# Nanobody mutations at the surface of a PTS EIIB domain

The binder covered a surface of loops and helices on a PTS EIIB type-2 domain-containing protein. A glycine- and serine-containing loop offered backbone groups for hydrogen bonding, while isoleucine, leucine, threonine and methionine side chains formed a largely nonpolar patch.

Target sequence: MKQKLIVACGSGVATSQTIASKIASQFEDDGIDFVVEAVDYKSIQNELPSAGIYVYVAQPDEAVLAKADELGIKVFPGIPFLTGMGMAEVYQEIVTVINERG

Starting nanobody (VHH): EVQVVESGGGLVQPGGSLRLSCAASGFSSGSYIYAIGWYRQAPGNQHERVAIIDLRGKTEYPDSVKGRFTISRDNAKNTGYLQMNSLKSEDTAVYYCATWILDADENLYLYWGQGTQVTVSS

Backbone model:
Amino acid sequence: MKQKLIVACGSGVATSQTIASKIASQFEDDGIDFVVEAVDYKSIQNELPSAGIYVYVAQPDEAVLAKADELGIKVFPGIPFLTGMGMAEVYQEIVTVINERG
Amino acid sequence: EVQVVESGGGLVQPGGSLRLSCAASGFSSGSYIYAIGWYRQAPGNQHERVAIIDLRGKTEYPDSVKGRFTISRDNAKNTGYLQMNSLKSEDTAVYYCATWILDADENLYLYWGQGTQVTVSS
């Protein structure tokens, strides 16, 4: 199964959908063929096993972070994609993870 | 109703200084300012971000103002500040404050002030 990047926020999906769209657009601009999906945080435990990268809005609780670590899922903040602050650095780390996966 | 109000603009000679303030109010319960940014627009130009600060105090500046402009925030007052030193004629613009407010549902909203004119002229 092709790995994917999931974006989740603590309630609803409006902010995570905006972040996902910005990441997907940047991937398209850079020619990166990697799946990006916004999910509801209530679904996060079910979605983590299919993800390689998890992008959060609010800091996830410890149980979610522990599961991500157990599954080898890389975790990054999502708000930089909305503010533009630190966006290039976070994006480059994501690209590095995608390129080093193998 | 969220309101964002800038102040502190004006006329100053080259080499001078100004301090802009950005006060935000009217937040719903559980909301807070995640980040404050300052943007400027001169006639005929696209807007440019000149400073941003997040809730932990991390800052970013473009090379055009780095070393001359300093952004800060006072979280107790929901207020951001832009100290502008060594001002040049090319800094003349309307300066706008942007606030990113994170509500209790983790929705991030962007609010703009009305703008304050900064004019650098001898």
């Amino acid at each position: 199964m092709k790995q994917k990047l999931i974006v989740a926020c603590g309630s609803g999906v409006a902010t995570s959908q905006t972040i996902a769209s910005k990441i997907a657009s940047q991937f398209e601009d850079d020619g990166i063929d990697f799946v990006v999906e916004a999910v509801d945080y209530k679904s996060i435990q079910n979605e983590l096993p299919s993800a390689g990268i998890y992008v959060y809005v609010a800091q996830p609780d410890e149980a979610v972070l522990a599961k991500a670590d157990e599954l080898g899922i890389k975790v990054f903040p999502g708000i930089p994609f909305l503010t533009g602050m630190g966006m290039a650095e976070v994006y480059q780390e994501i690209v590095t993870v995608i390129n080093e996966r193998g | 109703e969220v309101q964002v109000v800038e102040s502190g603009g004006g006329l100053v000679q080259p080499g001078g200084s100004l301090r802009l303030s950005c006060a935000a109010s009217g937040f719903s319960s559980g909301s807070y300012i995640y980040a404050i940014g300052w943007y400027r627009q001169a006639p005929g130009n696209q807007h440019e971000r000149v400073a941003i600060i997040d809730l932990r105090g991390k800052t970013e500046y473009p090379d055009s103002v780095k070393g001359r402009f300093t952004i800060s925030r006072d979280n107790a007052k929901n207020t951001g500040y832009l100290q502008m030193n060594s001002l040049k004629s090319e800094d003349t613009a309307v300066y706008y404050c942007a606030t990113w407010i994170l509500d209790a549902d983790e929705n991030l909203y962007l609010y703009w002030g009305q703008g304050t004119q900064v004019t650098v002229s001898s």

All complexes were modeled, and all binding outcomes were predicted rather than measured. Residues are numbered sequentially along each chain, without an antibody scheme. A script chose the mutations and applied them to the baseline, the best design so far.

## CDR1 and CDR2 along the nonpolar patch

The first design carried Y34R+I52D+D105E. Binder Y34 had rested against target I79 and I52 against target M85, while D105 had grazed target S11. Predicted affinity was far lower, and no reliable complex emerged. Placing charges beside nonpolar side chains may have been costly.

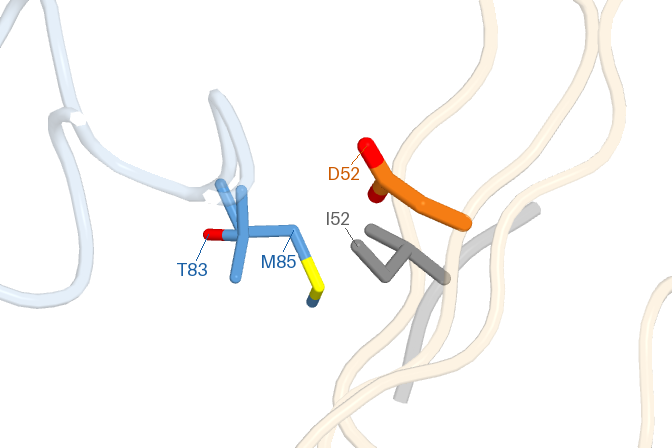
I52D near target T83 and M85, with the old side chain gray, the new one orange and target residues blue. Only one of the repeated predictions is pictured each time, with dashes for its possible hydrogen bonds; the text counts only contacts that most of the models share.

D54N+K58N+N107L changed binder D54 and K58, both against target M85, and N107, which hydrogen-bonded to target T15. The design underperformed in silico. Its placement was uncertain, but leucine's inability to form side-chain hydrogen bonds offered one explanation.

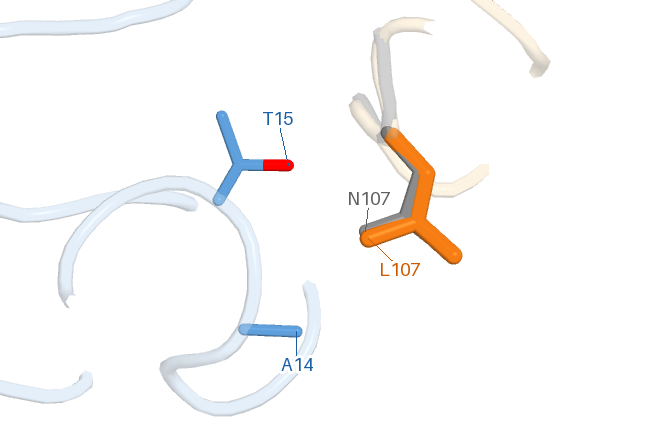
N107L near target A14 and T15.

In Y34D+D54L, the replaced residues had contacted target I79 and M85, respectively. Predicted affinity decreased sharply, leaving no dependable binding geometry. Aspartate was plausibly a poor substitute for an aromatic ring beside isoleucine.

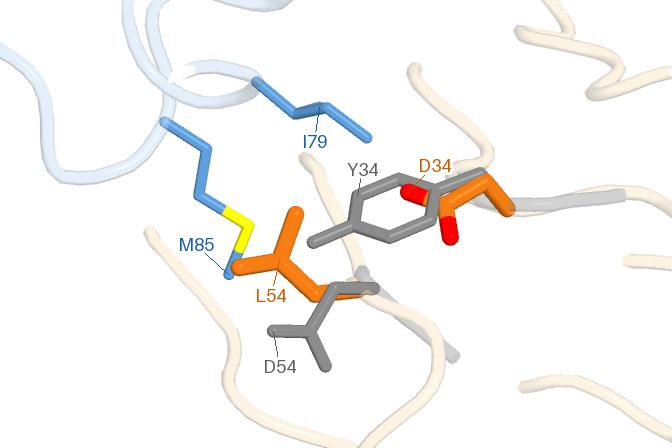
D54L and Y34D overlaid on the baseline pose, with target I79 and M85.

## CDR3 and its neighboring loops

W100S+L102P altered the binder tryptophan lying against target T83 and a leucine that skimmed target V57. The design underperformed heavily in silico and could not be placed reliably. Serine probably sacrificed the ring's broad contact, and proline may have distorted CDR3.

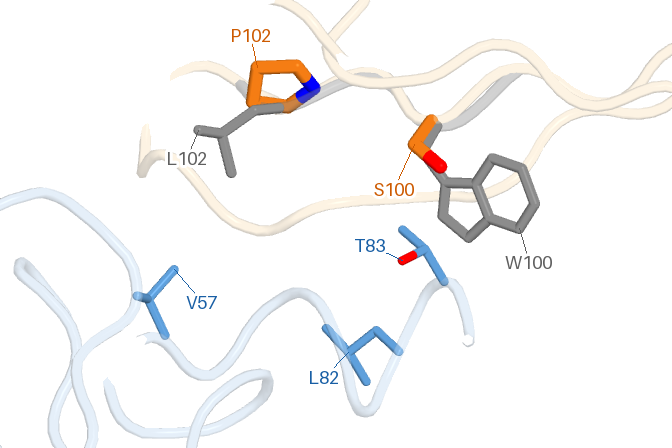
W100S and L102P overlaid on the baseline pose, with target V57, L82 and T83.

Y34M+W100T exchanged the aromatic residues contacting target I79 and T83. Predicted affinity was much lower, with the complex unresolved. The smaller side chains may have covered this helical surface poorly.

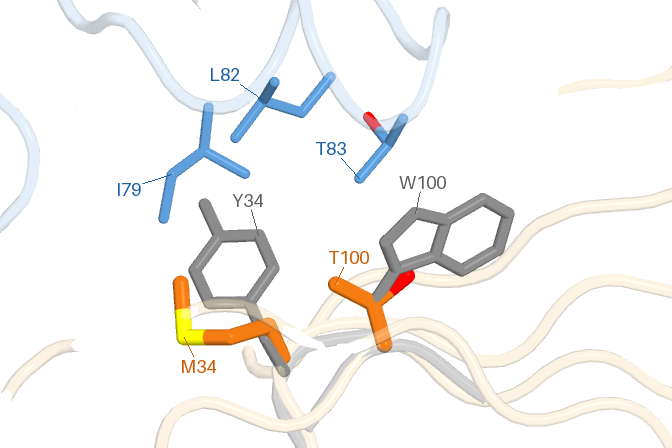
Y34M and W100T overlaid on the baseline pose, with target I79, L82 and T83.

Next came Y34Q+A35N+E106I. Binder Y34 had contacted target I79, A35 had brushed target T83, and E106 had lain against target G10 and A58, hydrogen-bonding to the glycine's backbone. Predicted affinity increased, and this design became the baseline. Q34 kept the contact with target I79, N35 settled against target T83, and I106 met target V57 and A58. Binder D105 also gained a main-chain hydrogen bond with the target G10 backbone. Isoleucine likely suited its nonpolar neighbors, although its contribution was not isolated.

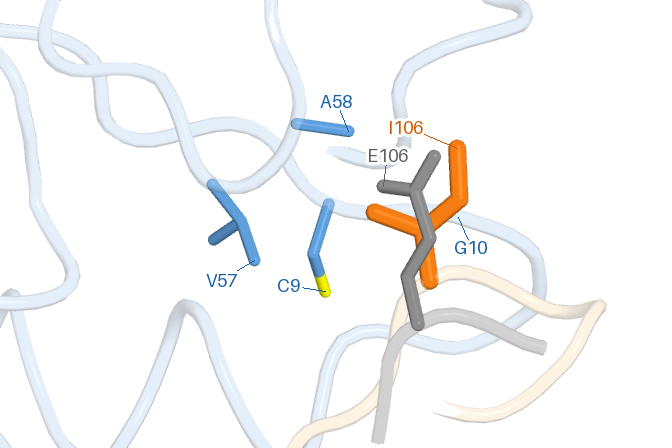
E106I among target C9, G10, V57 and A58.

E60L+I106L replaced that isoleucine and a glutamate that contacted target M85 and hydrogen-bonded to the target G86 backbone. A large decrease in predicted affinity followed, without a trustworthy pose. Loss of the glutamate's bond or altered branching at binder position 106 could have been responsible.

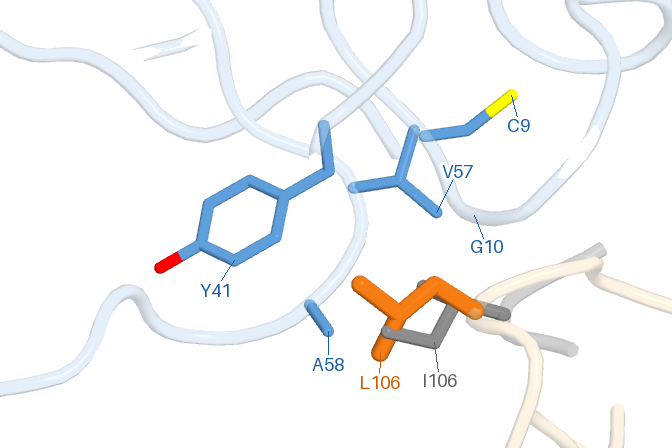
I106L among target C9, G10, Y41, V57 and A58.

In D54F+T59M+W100N, binder D54 had contacted target M85, T59 had only grazed it, and W100 had covered target T83. Predicted affinity was far lower. No clear arrangement was obtained, but the result was consistent with the earlier tryptophan replacements.

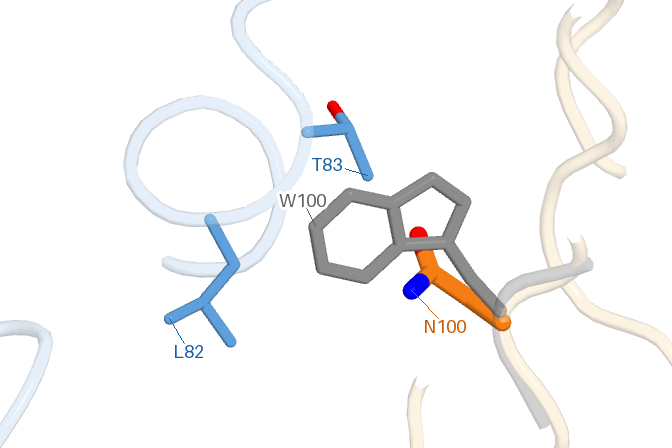
W100N overlaid on the baseline pose, with target L82 and T83.

G30S+Q34D+I106D changed a glycine with no persistent contact, the glutamine against target I79 and the isoleucine against target V57 and A58. It underperformed the baseline in silico. D106 contacted target C9, G10, V57 and A58 and hydrogen-bonded to the G10 backbone, but D34 scarcely reached target I79, and binder N107 lost its bond to target T15. The cost of stripping water from carboxylates may have outweighed the new contacts.

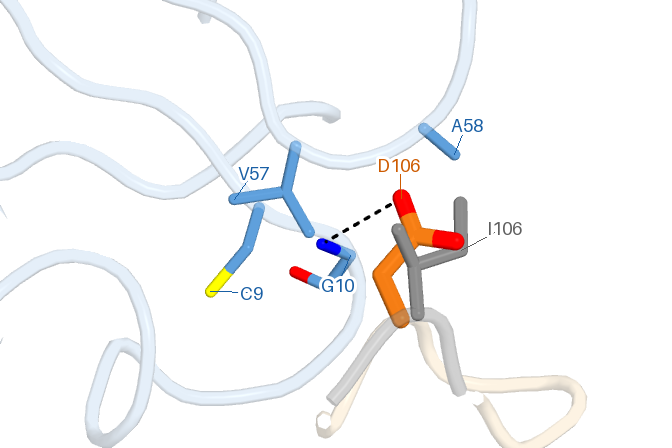
I106D among target C9, G10, V57 and A58.

## CDR3 at the target helices, with CDR2 alongside

I52L+D105G+L108D involved both loops. Binder I52 had contacted target M85, and D105 had formed backbone-to-backbone hydrogen bonds with target G10 and S11. L108 had rested on target I79 and L82, its backbone bonded to target T15. Predicted affinity decreased greatly, and the binding mode was uncertain. Aspartate probably mismatched the nonpolar patch, while glycine may have loosened CDR3.

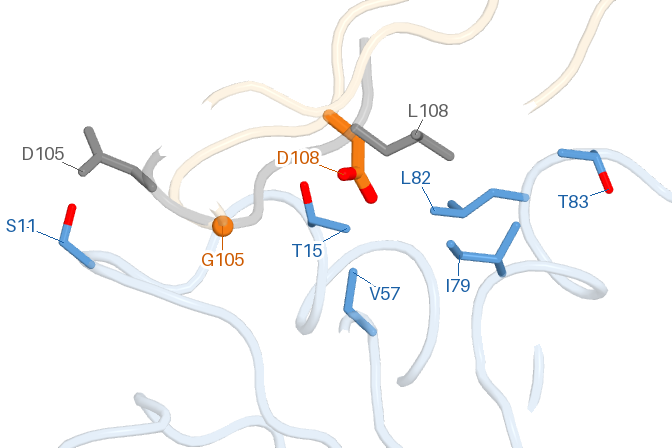
L108D and D105G overlaid on the baseline pose, with target S11, T15, I79 and L82.

I53W+D54F+L108G replaced the same leucine, together with I53 and D54, which touched target M85 lightly and closely, respectively. The design strongly underperformed in silico and gave no reliable structure. Glycine left no side chain to cover target L82, and the added rings may have crowded CDR2.

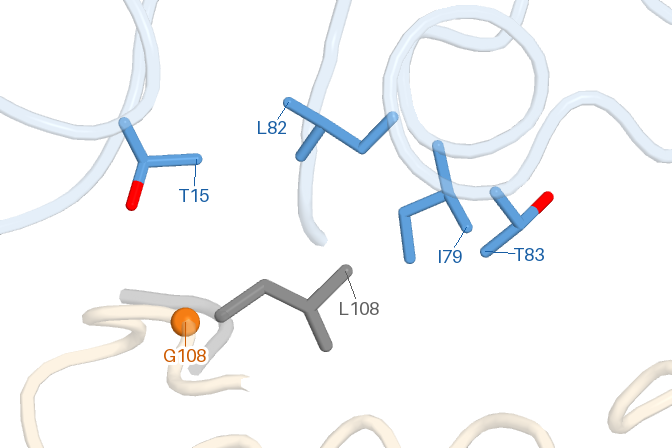
L108G overlaid on the baseline pose, with target T15, I79, L82 and T83.

Of the residues changed by G30D+L108V+L110K, only L108 had consistently engaged the target, at T15, I79 and L82. Predicted affinity was higher, and all three mutations entered the baseline. V108 kept the backbone bond to target T15 and lay against T15 and L82, while binder N107 gained a bond to the T15 backbone. D30 and K110 made no lasting contact. The shorter valine may have seated the loop better, though indirect effects of the new charges remained possible.

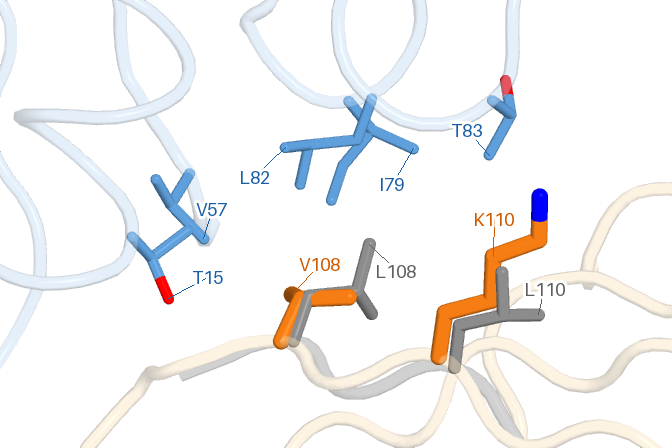
L108V and L110K with target T15, V57, I79, L82 and T83.

I52L+E60Y+D105N altered binder I52 and E60, both against target M85, with E60 also bonded to the target G86 backbone. D105 had paired with the backbone of target G10 and S11. Predicted affinity was much lower, and new contacts could not be assigned. As with E60L, losing the glutamate's hydrogen bond was a plausible cause.

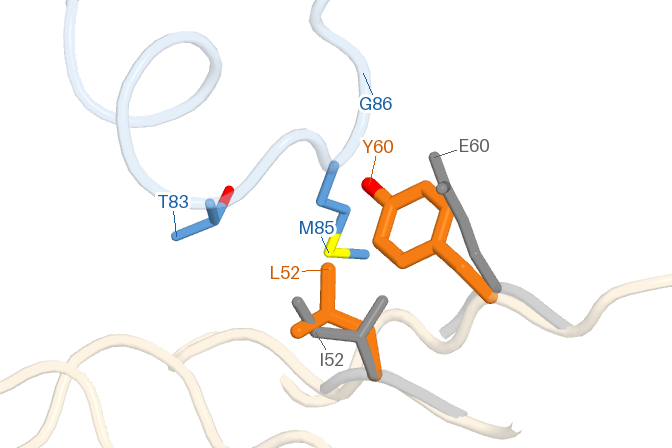
E60Y and I52L overlaid on the baseline pose, with target T83, M85 and G86.

N35H+I106E+V108L changed the asparagine against target T83 and restored two starting residues. Binder I106 had contacted target G10, V57 and A58, and V108 had contacted target T15 and L82. The design underperformed by a wide margin in silico. H35 reached target I79 and M85 and hydrogen-bonded to T83, while E106 bonded to target G10, A58 and T15. However, L108 lacked valine's backbone bond to target T15, and binder D105 and N107 lost bonds to the target backbone at G10, S11 and T15. The new polar contacts apparently displaced a more favorable network.

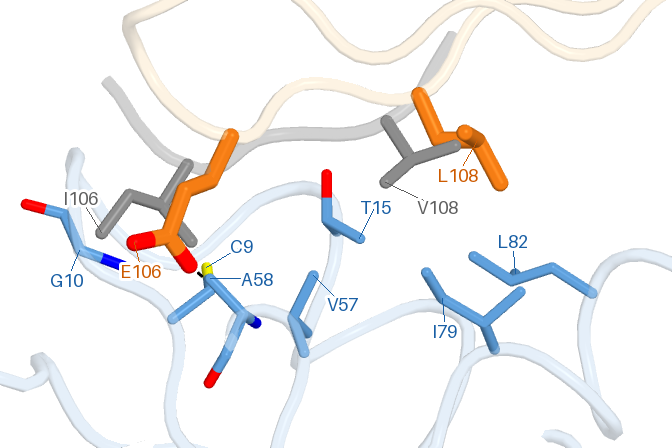
I106E and V108L with target G10, T15, V57, A58 and L82.

## The CDR2 rim and the CDR3 contacts

In L55I+K58R+T59V, binder L55 had lacked a stable contact, K58 had leaned on target M85, and T59 had brushed it. Predicted affinity was essentially unchanged, so the baseline was retained. R58 and V59 only skimmed target M85, suggesting that the lysine contact was dispensable.

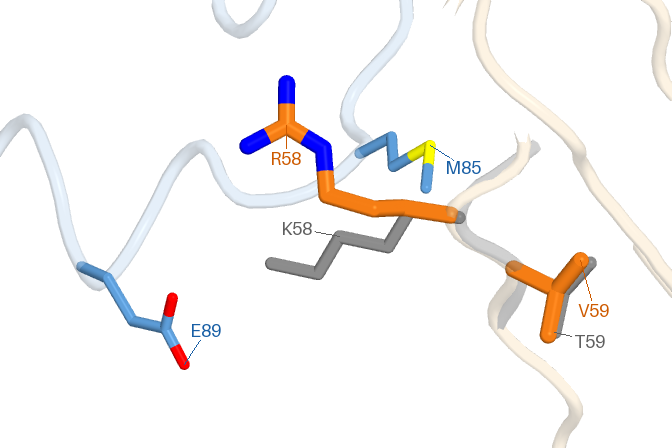
K58R and T59V near target M85 and E89.

T59Y+D105S+V108I replaced the threonine grazing target M85, the aspartate backbone-bonded to target G10 and S11, and the valine against target T15 and L82. Predicted affinity decreased. S105 kept only the bond to target S11, I108 contacted target I79 and L82 while still bonding to T15, and binder I106 lost contact with target V57. A small shift of CDR3 may have accounted for these losses.

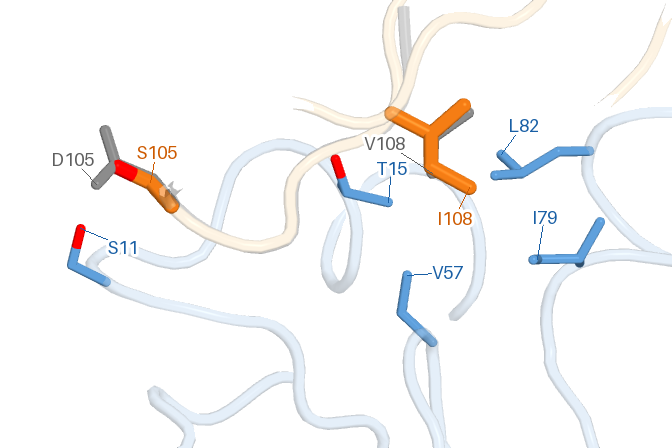
V108I and D105S with target S11, T15, V57, I79 and L82.

S29F+K58R changed a serine without a regular target partner and the lysine against target M85. The design outperformed the baseline in silico and replaced it. F29 made no sustained contact, and R58 touched target M85 only lightly. Binder I106 gained contacts with target C9 and Y41, whereas D105 lost its backbone bond to target S11, and N107 lost its packing against target T15 and its bond to that residue's backbone. Contacts at the mutated positions did not explain the gain.

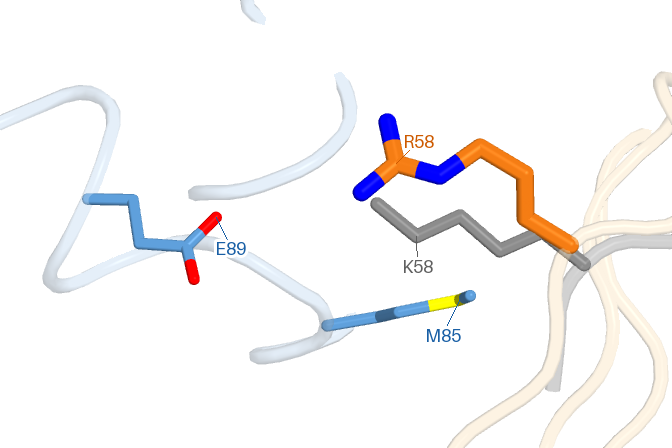
K58R near target M85 and E89.

W100Y+I106E+V108F exchanged the tryptophan on target T83, the isoleucine among target C9, Y41, V57 and A58, and the valine on target T15 and L82. Predicted affinity was far lower. Y100 still contacted target T83, F108 met target I79 and L82, and E106 hydrogen-bonded to target G10, A58 and T15. Binder D105 and N107, however, lost bonds to target G10, S11 and T15. This resembled the earlier I106E design, suggesting that glutamate competed with its neighbors for the same site.

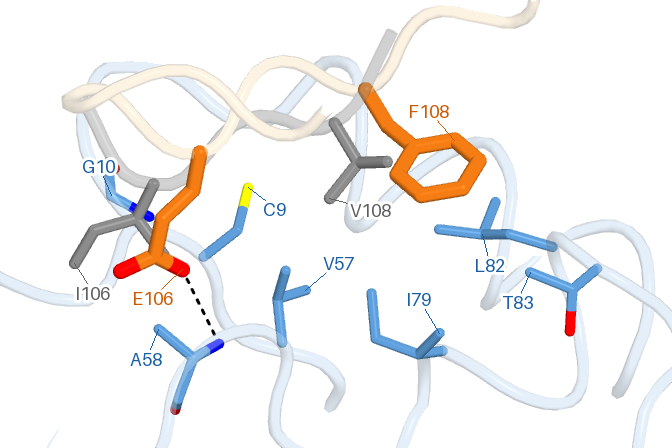
I106E and V108F with target G10, V57, A58, I79 and L82.

## The interface as a whole

The best design carried S29F+G30D+Y34Q+A35N+K58R+E106I+L108V+L110K, and its predicted affinity was far higher than that of the starting nanobody.

Final sequence: EVQVVESGGGLVQPGGSLRLSCAASGFSFDSYIQNIGWYRQAPGNQHERVAIIDLRGRTEYPDSVKGRFTISRDNAKNTGYLQMNSLKSEDTAVYYCATWILDADINVYKYWGQGTQVTVSS

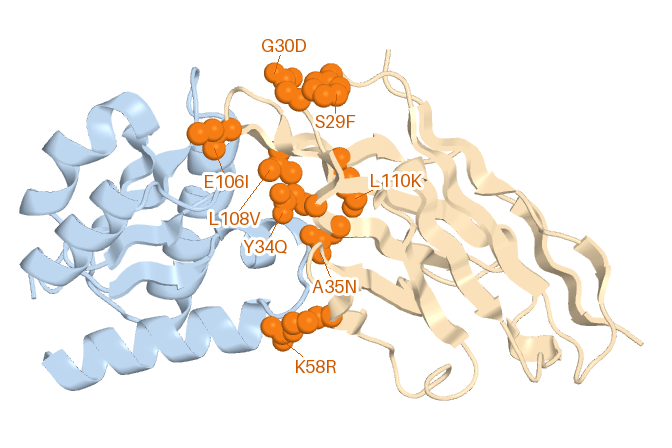
The final complex, with the target pale blue, the binder pale orange and side chains that differ from the start as orange spheres.

Because mutations were always combined, preferences at single positions remained inferences. The predictions favored a CDR3 that joined compact nonpolar side chains to backbone hydrogen bonding. Binder I106 sat among target C9, Y41, V57 and A58, and V108 sat against target T15 and L82. Together with D105 and N107, they hydrogen-bonded to target G10, S11 and T15.

Around target T83, the predictions favored the large ring of binder W100, the small polar N35 and framework R49, which bonded to the target backbone. Binder I52, D54 and E60 surrounded target M85, with the glutamate also bonding to the target G86 backbone.

The predictions disfavored designs with a charge at binder position 34, an acidic residue at 106, or replacements for I52, D54, E60, W100 or D105. At binder position 108, they favored valine over glycine, aspartate and larger nonpolar residues. Added hydrogen bonds did not raise predicted affinity when existing CDR3 bonds were lost in exchange.